Side-chain swaps in an antibody Fv against a Monoglobus Mur ligase

The target was the Mur ligase middle domain protein from Monoglobus, possibly a single domain of it.

Target sequence: MIRINNSLIINAESPNEIKNVIIDDLDIITCGLSLKSSVTASSIDDSGFLYCIQRGFSTCGSDEIILPQEFKIGWDKKAENIYPCLELVTLMLVSGKTPDEISENIYFYN

Starting Fv, numbered sequentially along each chain: VH: EVQLVESGGNLVQPGGSLRLSCEVSGFSSSAPRISWVRQAPGQGLEWLSIIWDPVQKEYAESVKDRFTISRPDSKNTLYLQMNSLRAEDTGTYFCARVQQTFNVILLVWGQGTTVTVSS VL: DIQMTQSPSSLSASVGDRVTITCQASQDIDDELNWYQQKPGKAPKLLIYGADVLRTGVSSKFSGSGSGTHFTLTISSLQPEDIATYYCQQGDTDILSFGGGTKVEIK

Computed backbone of the complex, before any changes:
Amino acid sequence: MIRINNSLIINAESPNEIKNVIIDDLDIITCGLSLKSSVTASSIDDSGFLYCIQRGFSTCGSDEIILPQEFKIGWDKKAENIYPCLELVTLMLVSGKTPDEISENIYFYN
Amino acid sequence: EVQLVESGGNLVQPGGSLRLSCEVSGFSSSAPRISWVRQAPGQGLEWLSIIWDPVQKEYAESVKDRFTISRPDSKNTLYLQMNSLRAEDTGTYFCARVQQTFNVILLVWGQGTTVTVSS
Amino acid sequence: DIQMTQSPSSLSASVGDRVTITCQASQDIDDELNWYQQKPGKAPKLLIYGADVLRTGVSSKFSGSGSGTHFTLTISSLQPEDIATYYCQQGDTDILSFGGGTKVEIK
């Protein structure tokens, strides 16, 4: 899991790390493959996936919440574990990169 | 420390409207996730509503067509608009800060504001 | 919606007694069950989350157990400051629900 400012980015497949996460002043952003997660992936194939924000969250240096939306992420081949990709894209969003900047400039070599 | 303060509770006639406020303080995030819960006098807790972001909201069936949860600006004040109020809406109304990993937790609670719906 | 059945609705015990409160869900909720304490005239306070994880700062006299549909809250040695109503709440779905509460008193 990754802490940045008042946000905590959590891999939903890491239950032991989750058990110790109760901090009154942190916003939780979950990366998962279910409708309950803050962010997820769809349209997963050999060329990439669709990164999906299902619940809005705050980003660094902005008073505004990034709202539910989707954008494409490319890779050279389908990842066996997509969670590191979800976490990294989420970290870039929280750090202030835009969906367009991420979609145009980030490419995973798996 | 995160703190929540409810306000806007009042005496109101059946059929009337009331807007409750939940002021959240103690962190710099502009995206507080809040749930409203009420408690009729001498009764148990009843979940009413949850807001994840300005778009994603959920309501208990008992209030779905009458109550609206909102956060109109990026400020740390949230609202519960209550319309078509009934006597059974009488009670103490709490706002609570939501945290979710897989489990939805009402982590921090305000002290509540009292609503009385009476002829 | 998930129905939460809590028992007993009230109990009276002596100082130092071990107290057990139960909560039953109408469907499997894994371990996504939380326990709250509400003292008279006060707001609820989170004690235990995820069925068995004690919130930081809460006394170790409180413990929770269970998974699936059956859950328990235990107070190892009841004291006057533990007079309260205790509630379970399922957090498995975005439509939350509470048990009916258990009022705990000292006799």
């Amino acid at each position: 899991m990754i802490r940045i400012n008042n946000s905590l980015i959590i891999n939903a497949e890491s239950p032991n790390e989750i058990k110790n996460v109760i901090i009154d002043d942190l916003d939780i952003i979950t990366c998962g493959l279910s409708l309950k997660s803050s962010v997820t992936a769809s349209s997963i194939d050999d060329s990439g996936f669709l990164y999906c924000i299902q619940r809005g969250f705050s980003t660094c240096g902005s008073d505004e919440i990034i709202l539910p939306q989707e954008f494409k992420i490319g890779w050279d081949k389908k990842a066996e574990n997509i969670y590191p990709c979800l976490e990294l894209v989420t970290l870039m969003l929280v750090s202030g990169k835009t969906p367009d900047e991420i979609s145009e400039n980030i490419y995973f070599y798996n | 420390e995160v703190q929540l303060v409810e306000s806007g509770g009042n005496l109101v006639q059946p059929g009337g409207s009331l807007r409750l406020s939940c002021e959240v303080s103690g962190f710099s995030s502009s995206a507080p996730r809040i749930s409203w819960v009420r408690q009729a006098p001498g009764q148990g807790l009843e979940w009413l509503s949850i807001i994840w972001d300005p778009v994603q909201k959920e309501y208990a069936e008992s209030v779905k067509d009458r109550f609206t949860i909102s956060r109109p600006d990026s400020k740390n004040t949230l609202y519960l608009q209550m319309n078509s109020l009934r006597a059974e809406d009488t009670g103490t109304y709490f706002c609570a800060r939501v945290q979710q990993t897989f489990n939805v937790i009402l982590l921090v609670w305000g002290q509540g504001t009292t609503v009385t719906v009476s002829s | 919606d998930i129905q939460m059945t809590q028992s007993p609705s009230s109990l009276s015990a002596s100082v130092g007694d071990r107290v057990t409160i139960t909560c039953q869900a109408s469907q499997d909720i894994d371990d996504e069950l939380n326990w709250y304490q509400q003292k008279p005239g006060k707001a609820p306070k989170l004690l235990i989350y995820g069925a068995d994880v004690l919130r930081t700062g809460v006394s170790s006299k409180f413990s929770g157990s269970g998974s699936g549909t059956h859950f328990t809250l235990t107070i190892s040695s009841l004291q006057p400051e533990d007079i309260a109503t205790y509630y379970c709440q399922q957090g498995d779905t975005d439509i939350l629900s509470f048990g009916g509460g258990t009022k705990v008193e000292i006799k």

All structures and outcomes described here were computed, and none was measured.

Step 1. The swaps were heavy Q99F, light Y49S and light D94Y. Heavy Gln99 had hydrogen-bonded to the target's Val21 backbone and touched Ile28, light Tyr49 had rested on Ile22, and light Asp94 had paired with Arg55. Predicted binding was far weaker, so the starting design remained the parent. No reliable binding mode emerged, leaving the cause unresolved.

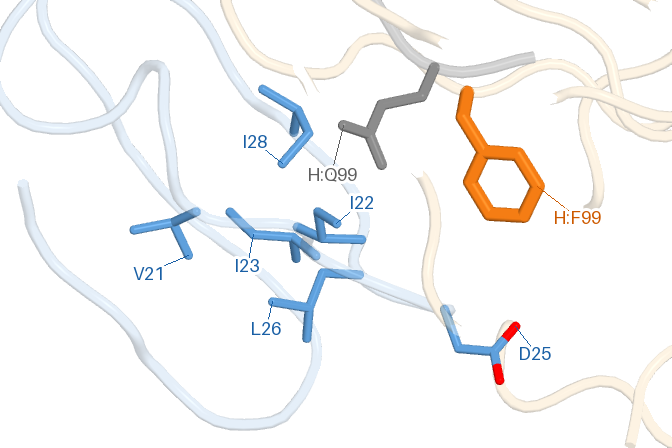
Heavy Q99F near target Val21, Ile23 and Ile28, with the old side chain gray, the new one orange and target residues blue. These views use one predicted model apiece and draw its polar contacts as dashes; some don't hold up in repeat predictions, and the text doesn't count them.

Step 2. Heavy R97P replaced an arginine bonded to the backbone of target Asp24 and Leu26, and light D94E lengthened the partner of target Arg55. The pair was predicted to be harmless but was not kept. Proline made no lasting contact, while glutamate preserved the salt bridge. A new bridge from heavy Arg33 to target Asp27 may have compensated.

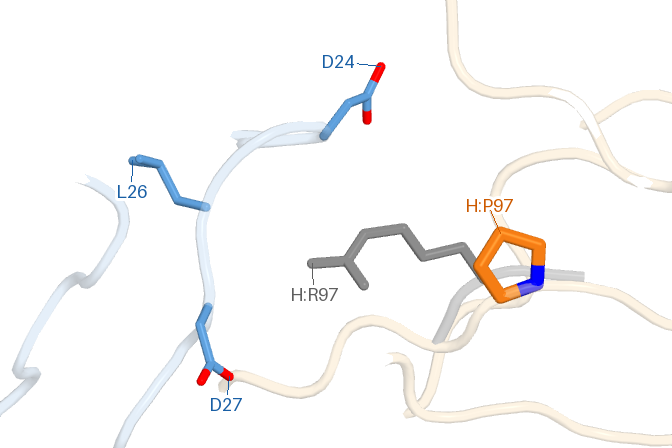
Heavy R97P with target Asp24, Leu26 and Asp27.

Step 3. Heavy R33Y, heavy F102Y and light Y49R came together. The old residues had, respectively, bonded to the target's Ile28 and Gly56 backbone, contacted Ala12, Ile18 and Lys36, and lain against Ile22. This was a predicted gain and became the parent. Heavy Tyr33 kept the Gly56 bond, and heavy Tyr102 packed against Ala12, Thr30 and Ser37. Light Arg49 touched Ile23 and bonded to the Ile18 and Val21 backbone, plausibly because its long side chain could reach exposed carbonyls. No swap could be credited alone.

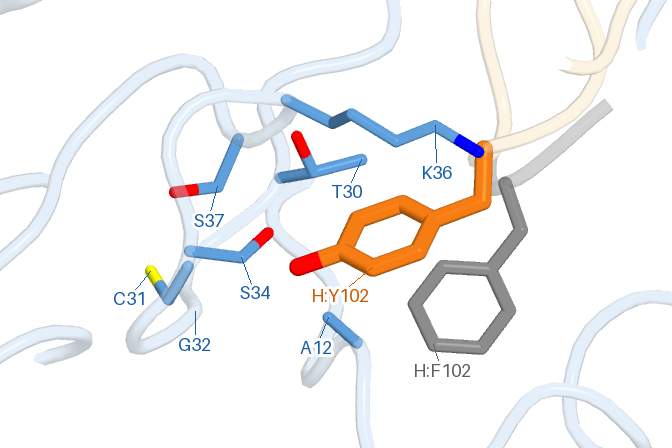
Heavy F102Y among target Ala12, Thr30, Lys36 and Ser37.

Step 4. Heavy Y102E removed the ring lying against target Ala12, Thr30 and Ser37, and light V53A shortened a residue touching target Lys19. The variant was expected to be a weaker binder and was dropped. Glutamate retained only a backbone bond to Lys36, alanine scarcely reached Lys19, and light Arg49 lost Val21 and Ile23. Reduced packing at either site could have contributed.

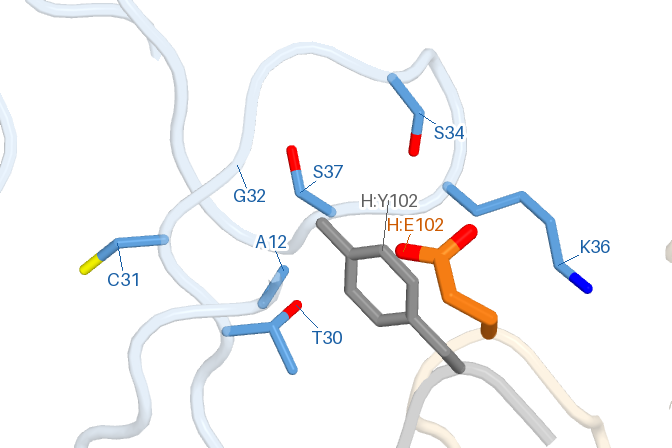
Heavy Y102E among target Ala12, Thr30, Lys36 and Ser37.

Step 5. Heavy A31Y enlarged a residue that only grazed target Ser58 and Ile65. Heavy Q99R replaced a glutamine that bonded to the target's Ile23 and Leu26 backbone and packed against Ile23 and Ile28. Together they were predicted to stabilize the complex, and both were carried forward. Tyrosine packed against Gly56 and Ile65 and made a backbone bond to Ser58. Arginine kept the backbone bonds and added a salt bridge to Asp27, so its charge probably suited this acidic stretch.

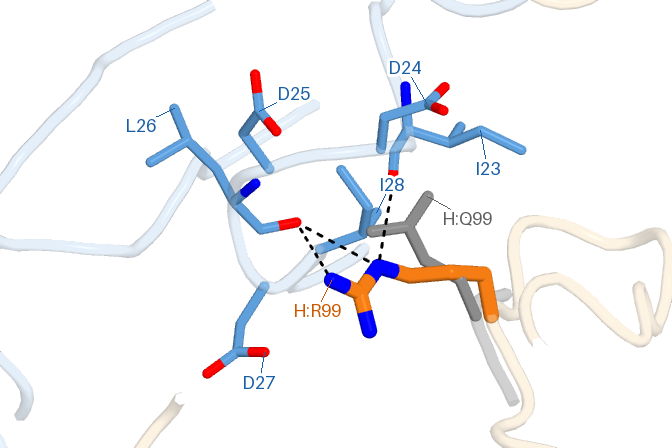
Heavy Q99R beside target Ile23, Leu26 and Asp27.

Step 6. Heavy Y31L, heavy R99Q and light R49K altered residues that had engaged, respectively, target Gly56, Ser58 and Ile65; Ile23, Leu26 and Asp27; and Ile18, Val21 and Ile23. A predicted loss followed, and the parent stood. Leucine touched Gly56, Phe57 and Ser58 but not Ile65, glutamine merely packed against Ile28, and lysine kept only the Val21 bond. Arginine's broader hydrogen-bonding reach may have been missed at both sites.

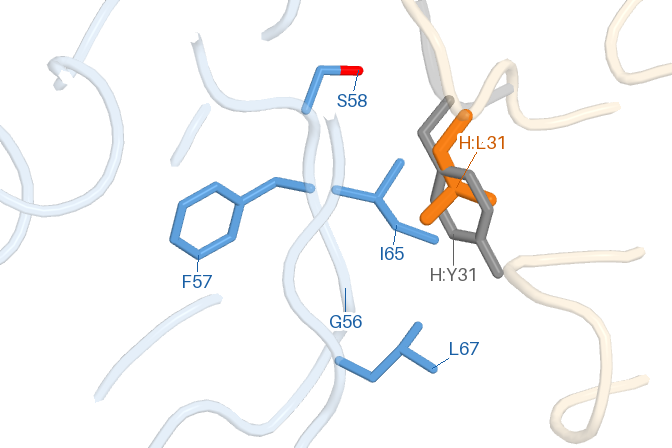
Heavy Y31L near target Gly56, Phe57, Ser58 and Ile65.

Step 7. The swaps were heavy F27N, heavy L107I and light E32R, at residues that had touched target Asp25, packed against Ile23 and Asp24, and paired with Lys36, respectively. The set was predicted to be harmful and was discarded. Asparagine lost its hold, whereas isoleucine preserved leucine's contacts. Arginine placed a positive charge beside Lys36, making repulsion a likely contributor.

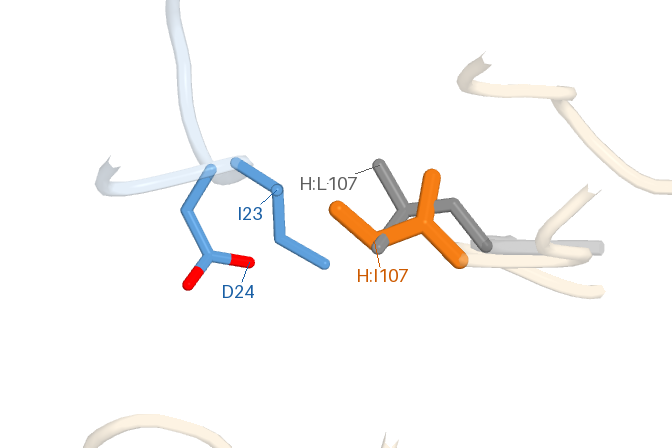
Heavy L107I against target Ile23 and Asp24.

Step 8. Heavy Y102F, heavy L107N and light R49Y were combined. Heavy Tyr102 had bonded to target Glu13 amid wider packing, heavy Leu107 had covered Ile23 and Asp24, and light Arg49 had held the Ile18 and Val21 backbone. They were predicted to destabilize the complex severely and were not retained. Phenylalanine shifted toward Ile10 and Pro15, asparagine only brushed Asp24, and tyrosine touched Ile23 without the backbone bonds. A looser grip around Ile23 was a plausible cause.

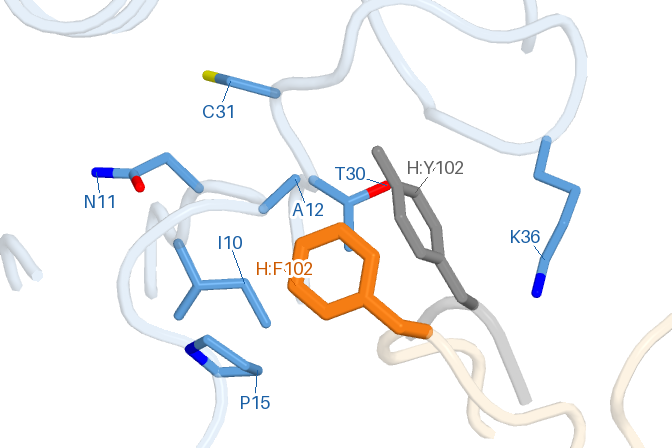
Heavy Y102F near target Ile10, Ala12, Pro15 and Lys36.

Step 9. Heavy D53S, Q100H and Y102F replaced an aspartate touching target Pro68, a glutamine bonded to Arg55 and the Lys36 backbone, and the tyrosine bonded to Glu13. Predicted binding was stronger, and this design became the parent. Serine made little contact, histidine packed against Lys36 and Arg55 while still bonding to the latter, and phenylalanine lay against Ala12, Lys36 and Ser37. The histidine ring may have suited those long basic side chains. Y102F alone thus seemed unlikely to explain step 8.

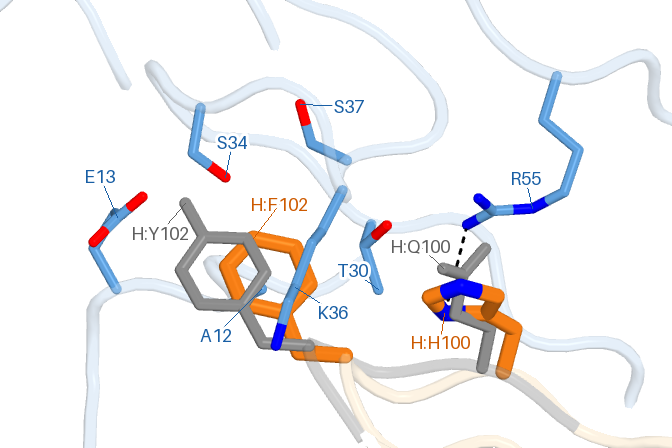
Heavy Y102F and Q100H with target Ala12, Lys36, Ser37 and Arg55.

Step 10. Heavy Y31A, K57I and H100Q changed the tyrosine on target Ser58, Glu64 and Ile65, a lysine without stable contacts, and the histidine on Lys36 and Arg55. Expected to be a weaker binder, the variant was set aside. Alanine lost Glu64, and isoleucine found no partner. Glutamine bonded to Thr30, Ser38 and Arg55 but no longer packed against Lys36, suggesting that extra hydrogen bonds did not make up for lost packing.

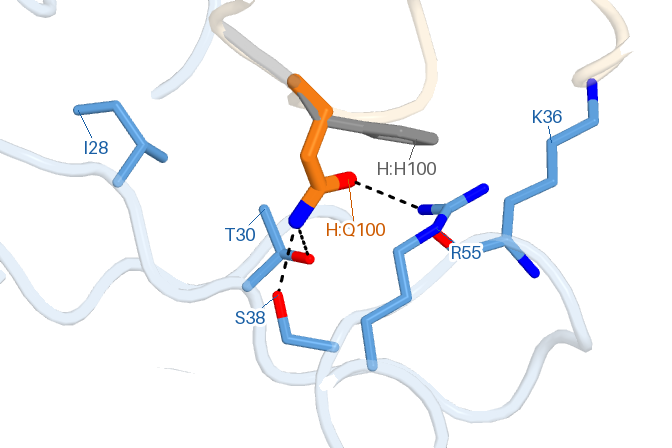
Heavy H100Q among target Thr30, Lys36, Ser38 and Arg55.

Step 11. Heavy Y31A recurred with heavy W52L and L107I, where tryptophan had rested on target Arg55 and leucine on Ile23 and Asp24. The predicted loss was large, and the parent was unchanged. Alanine retained only Ile65, the new leucine still touched Arg55, and isoleucine lost Asp24. Removing both aromatic rings may have cost too much buried surface, including tryptophan's broad face against arginine.

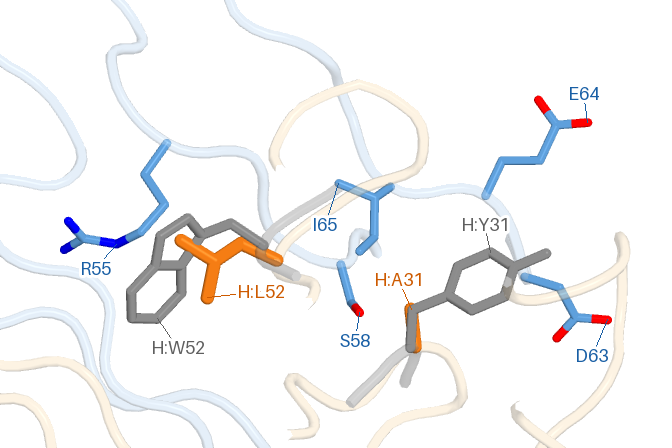
Heavy Y31A and W52L near target Arg55, Ser58, Glu64 and Ile65.

Step 12. Heavy S29D replaced a serine bonded to target Asn6, and light R55N removed the partner of target Asp24. These swaps were predicted to destabilize the complex and were rejected. Aspartate just grazed Ser58, asparagine hardly reached Asp24, and heavy Arg99 lost its bridge to Asp27. Poorer charge pairing with the target's aspartates was a likely reason.

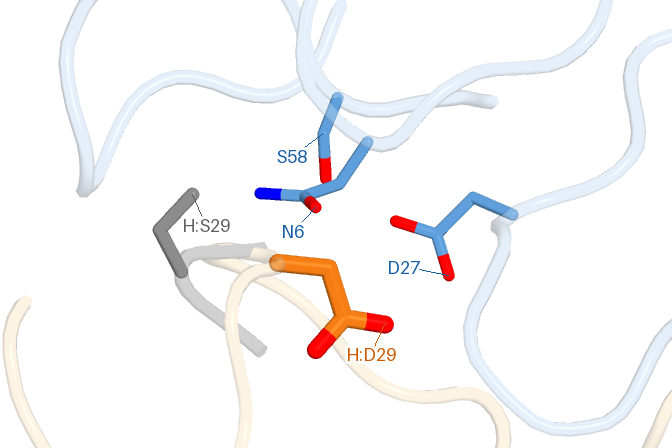
Heavy S29D near target Asn6, Asp27 and Ser58.

Step 13. Heavy Y31E, P54R and F102L altered the tyrosine on target Ser58, Glu64 and Ile65, a proline at the fringe of Leu67, and the phenylalanine on Ala12, Lys36 and Ser37. Predicted binding was about the same, and the parent was retained. Glutamate kept Ser58 and Ile65, arginine remained marginal, and leucine reproduced phenylalanine's contacts. Neither ring appeared indispensable in this combination.

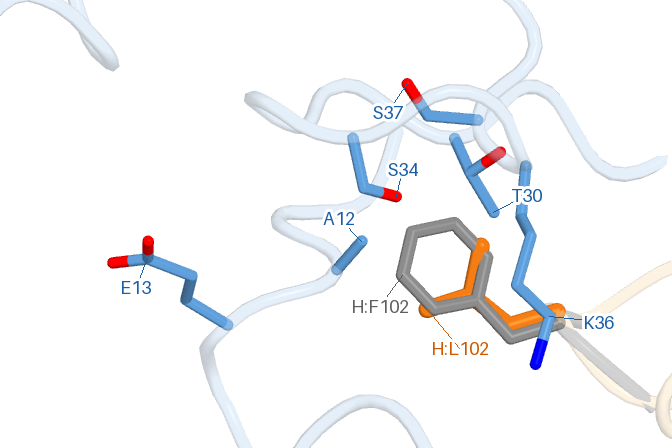
Heavy F102L against target Ala12, Lys36 and Ser37.

Step 14. Heavy S29D, again replacing the serine bonded to target Asn6, was paired with light D52S, which removed the partner of target Lys19. The swaps were predicted to be harmless, though neither was adopted. Neither new residue held a contact, so both old interactions seemed dispensable. By inference, light R55N was the likelier source of the predicted loss in step 12.

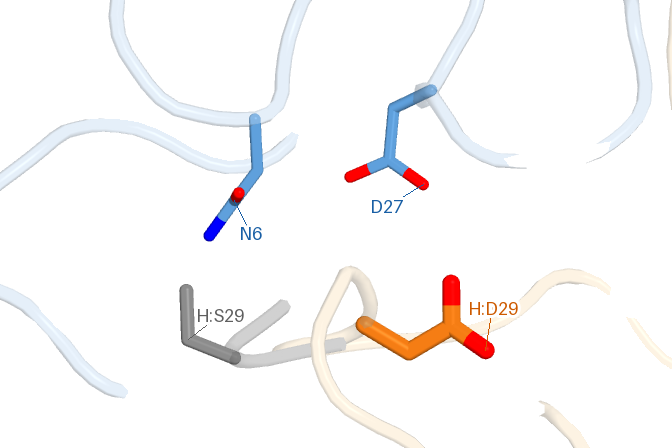
Heavy S29D near target Asn6 and Asp27.

Step 15. Heavy S28V, T101M and F102D changed a serine without a steady partner, a threonine skimming target Ile18, Val21, Ile23, Ile28 and Thr30, and the phenylalanine on Ala12, Lys36 and Ser37. No clear change in binding was predicted, and the parent stayed. Valine made no stable contact, while methionine packed against Ile18, Val21 and Ile23. Aspartate touched Lys36 and bonded to the Ser37 backbone but approached the like-charged Glu13. Methionine's hydrophobic packing may have offset that repulsion.

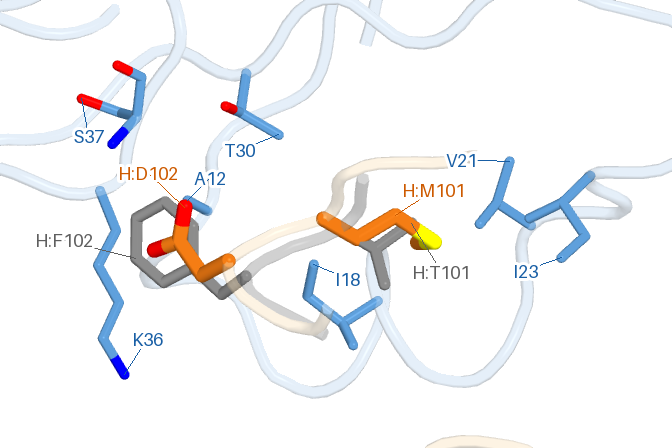
Heavy F102D and T101M with target Ile18, Val21, Ile23, Lys36 and Ser37.

The best design came from step 9. It carried heavy A31Y, R33Y, D53S, Q99R and Q100H with light Y49R, heavy position 102 having returned to phenylalanine. Its interface was modelled with confidence, and it was expected to be a far stronger binder than the start.

Final sequence: VH: EVQLVESGGNLVQPGGSLRLSCEVSGFSSSYPYISWVRQAPGQGLEWLSIIWSPVQKEYAESVKDRFTISRPDSKNTLYLQMNSLRAEDTGTYFCARVRHTFNVILLVWGQGTTVTVSS VL: DIQMTQSPSSLSASVGDRVTITCQASQDIDDELNWYQQKPGKAPKLLIRGADVLRTGVSSKFSGSGSGTHFTLTISSLQPEDIATYYCQQGDTDILSFGGGTKVEIK

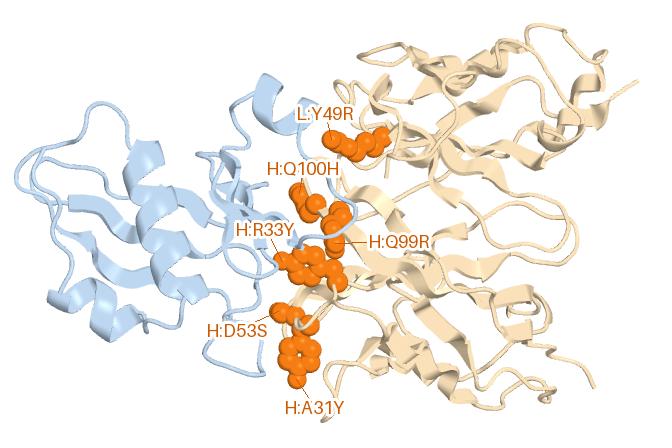
The final complex, with the target pale blue, the binder pale orange and side chains differing from the start as orange spheres.

Although no swap was tested alone, the predictions favored arginines along the target's Ile18 to Asp27 stretch: light Arg49 for backbone carbonyls, heavy Arg99 for backbone and Asp27, and light Arg55 for Asp24. Heavy Leu107 supplied hydrophobic packing on Ile23. Around target Arg55 and Gly56, they favored rings at heavy positions 33, 52 and 100, while target Lys36 was met by acidic light Glu32 and Asp92.

Heavy Tyr31 suited target Ile65, although glutamate was tolerated in one combination. Heavy position 102 accepted phenylalanine, tyrosine, leucine and, alongside heavy Met101, aspartate. The predictions argued against removing those three arginines, placing positive charge beside target Lys36, or shrinking heavy positions 31 and 52 together.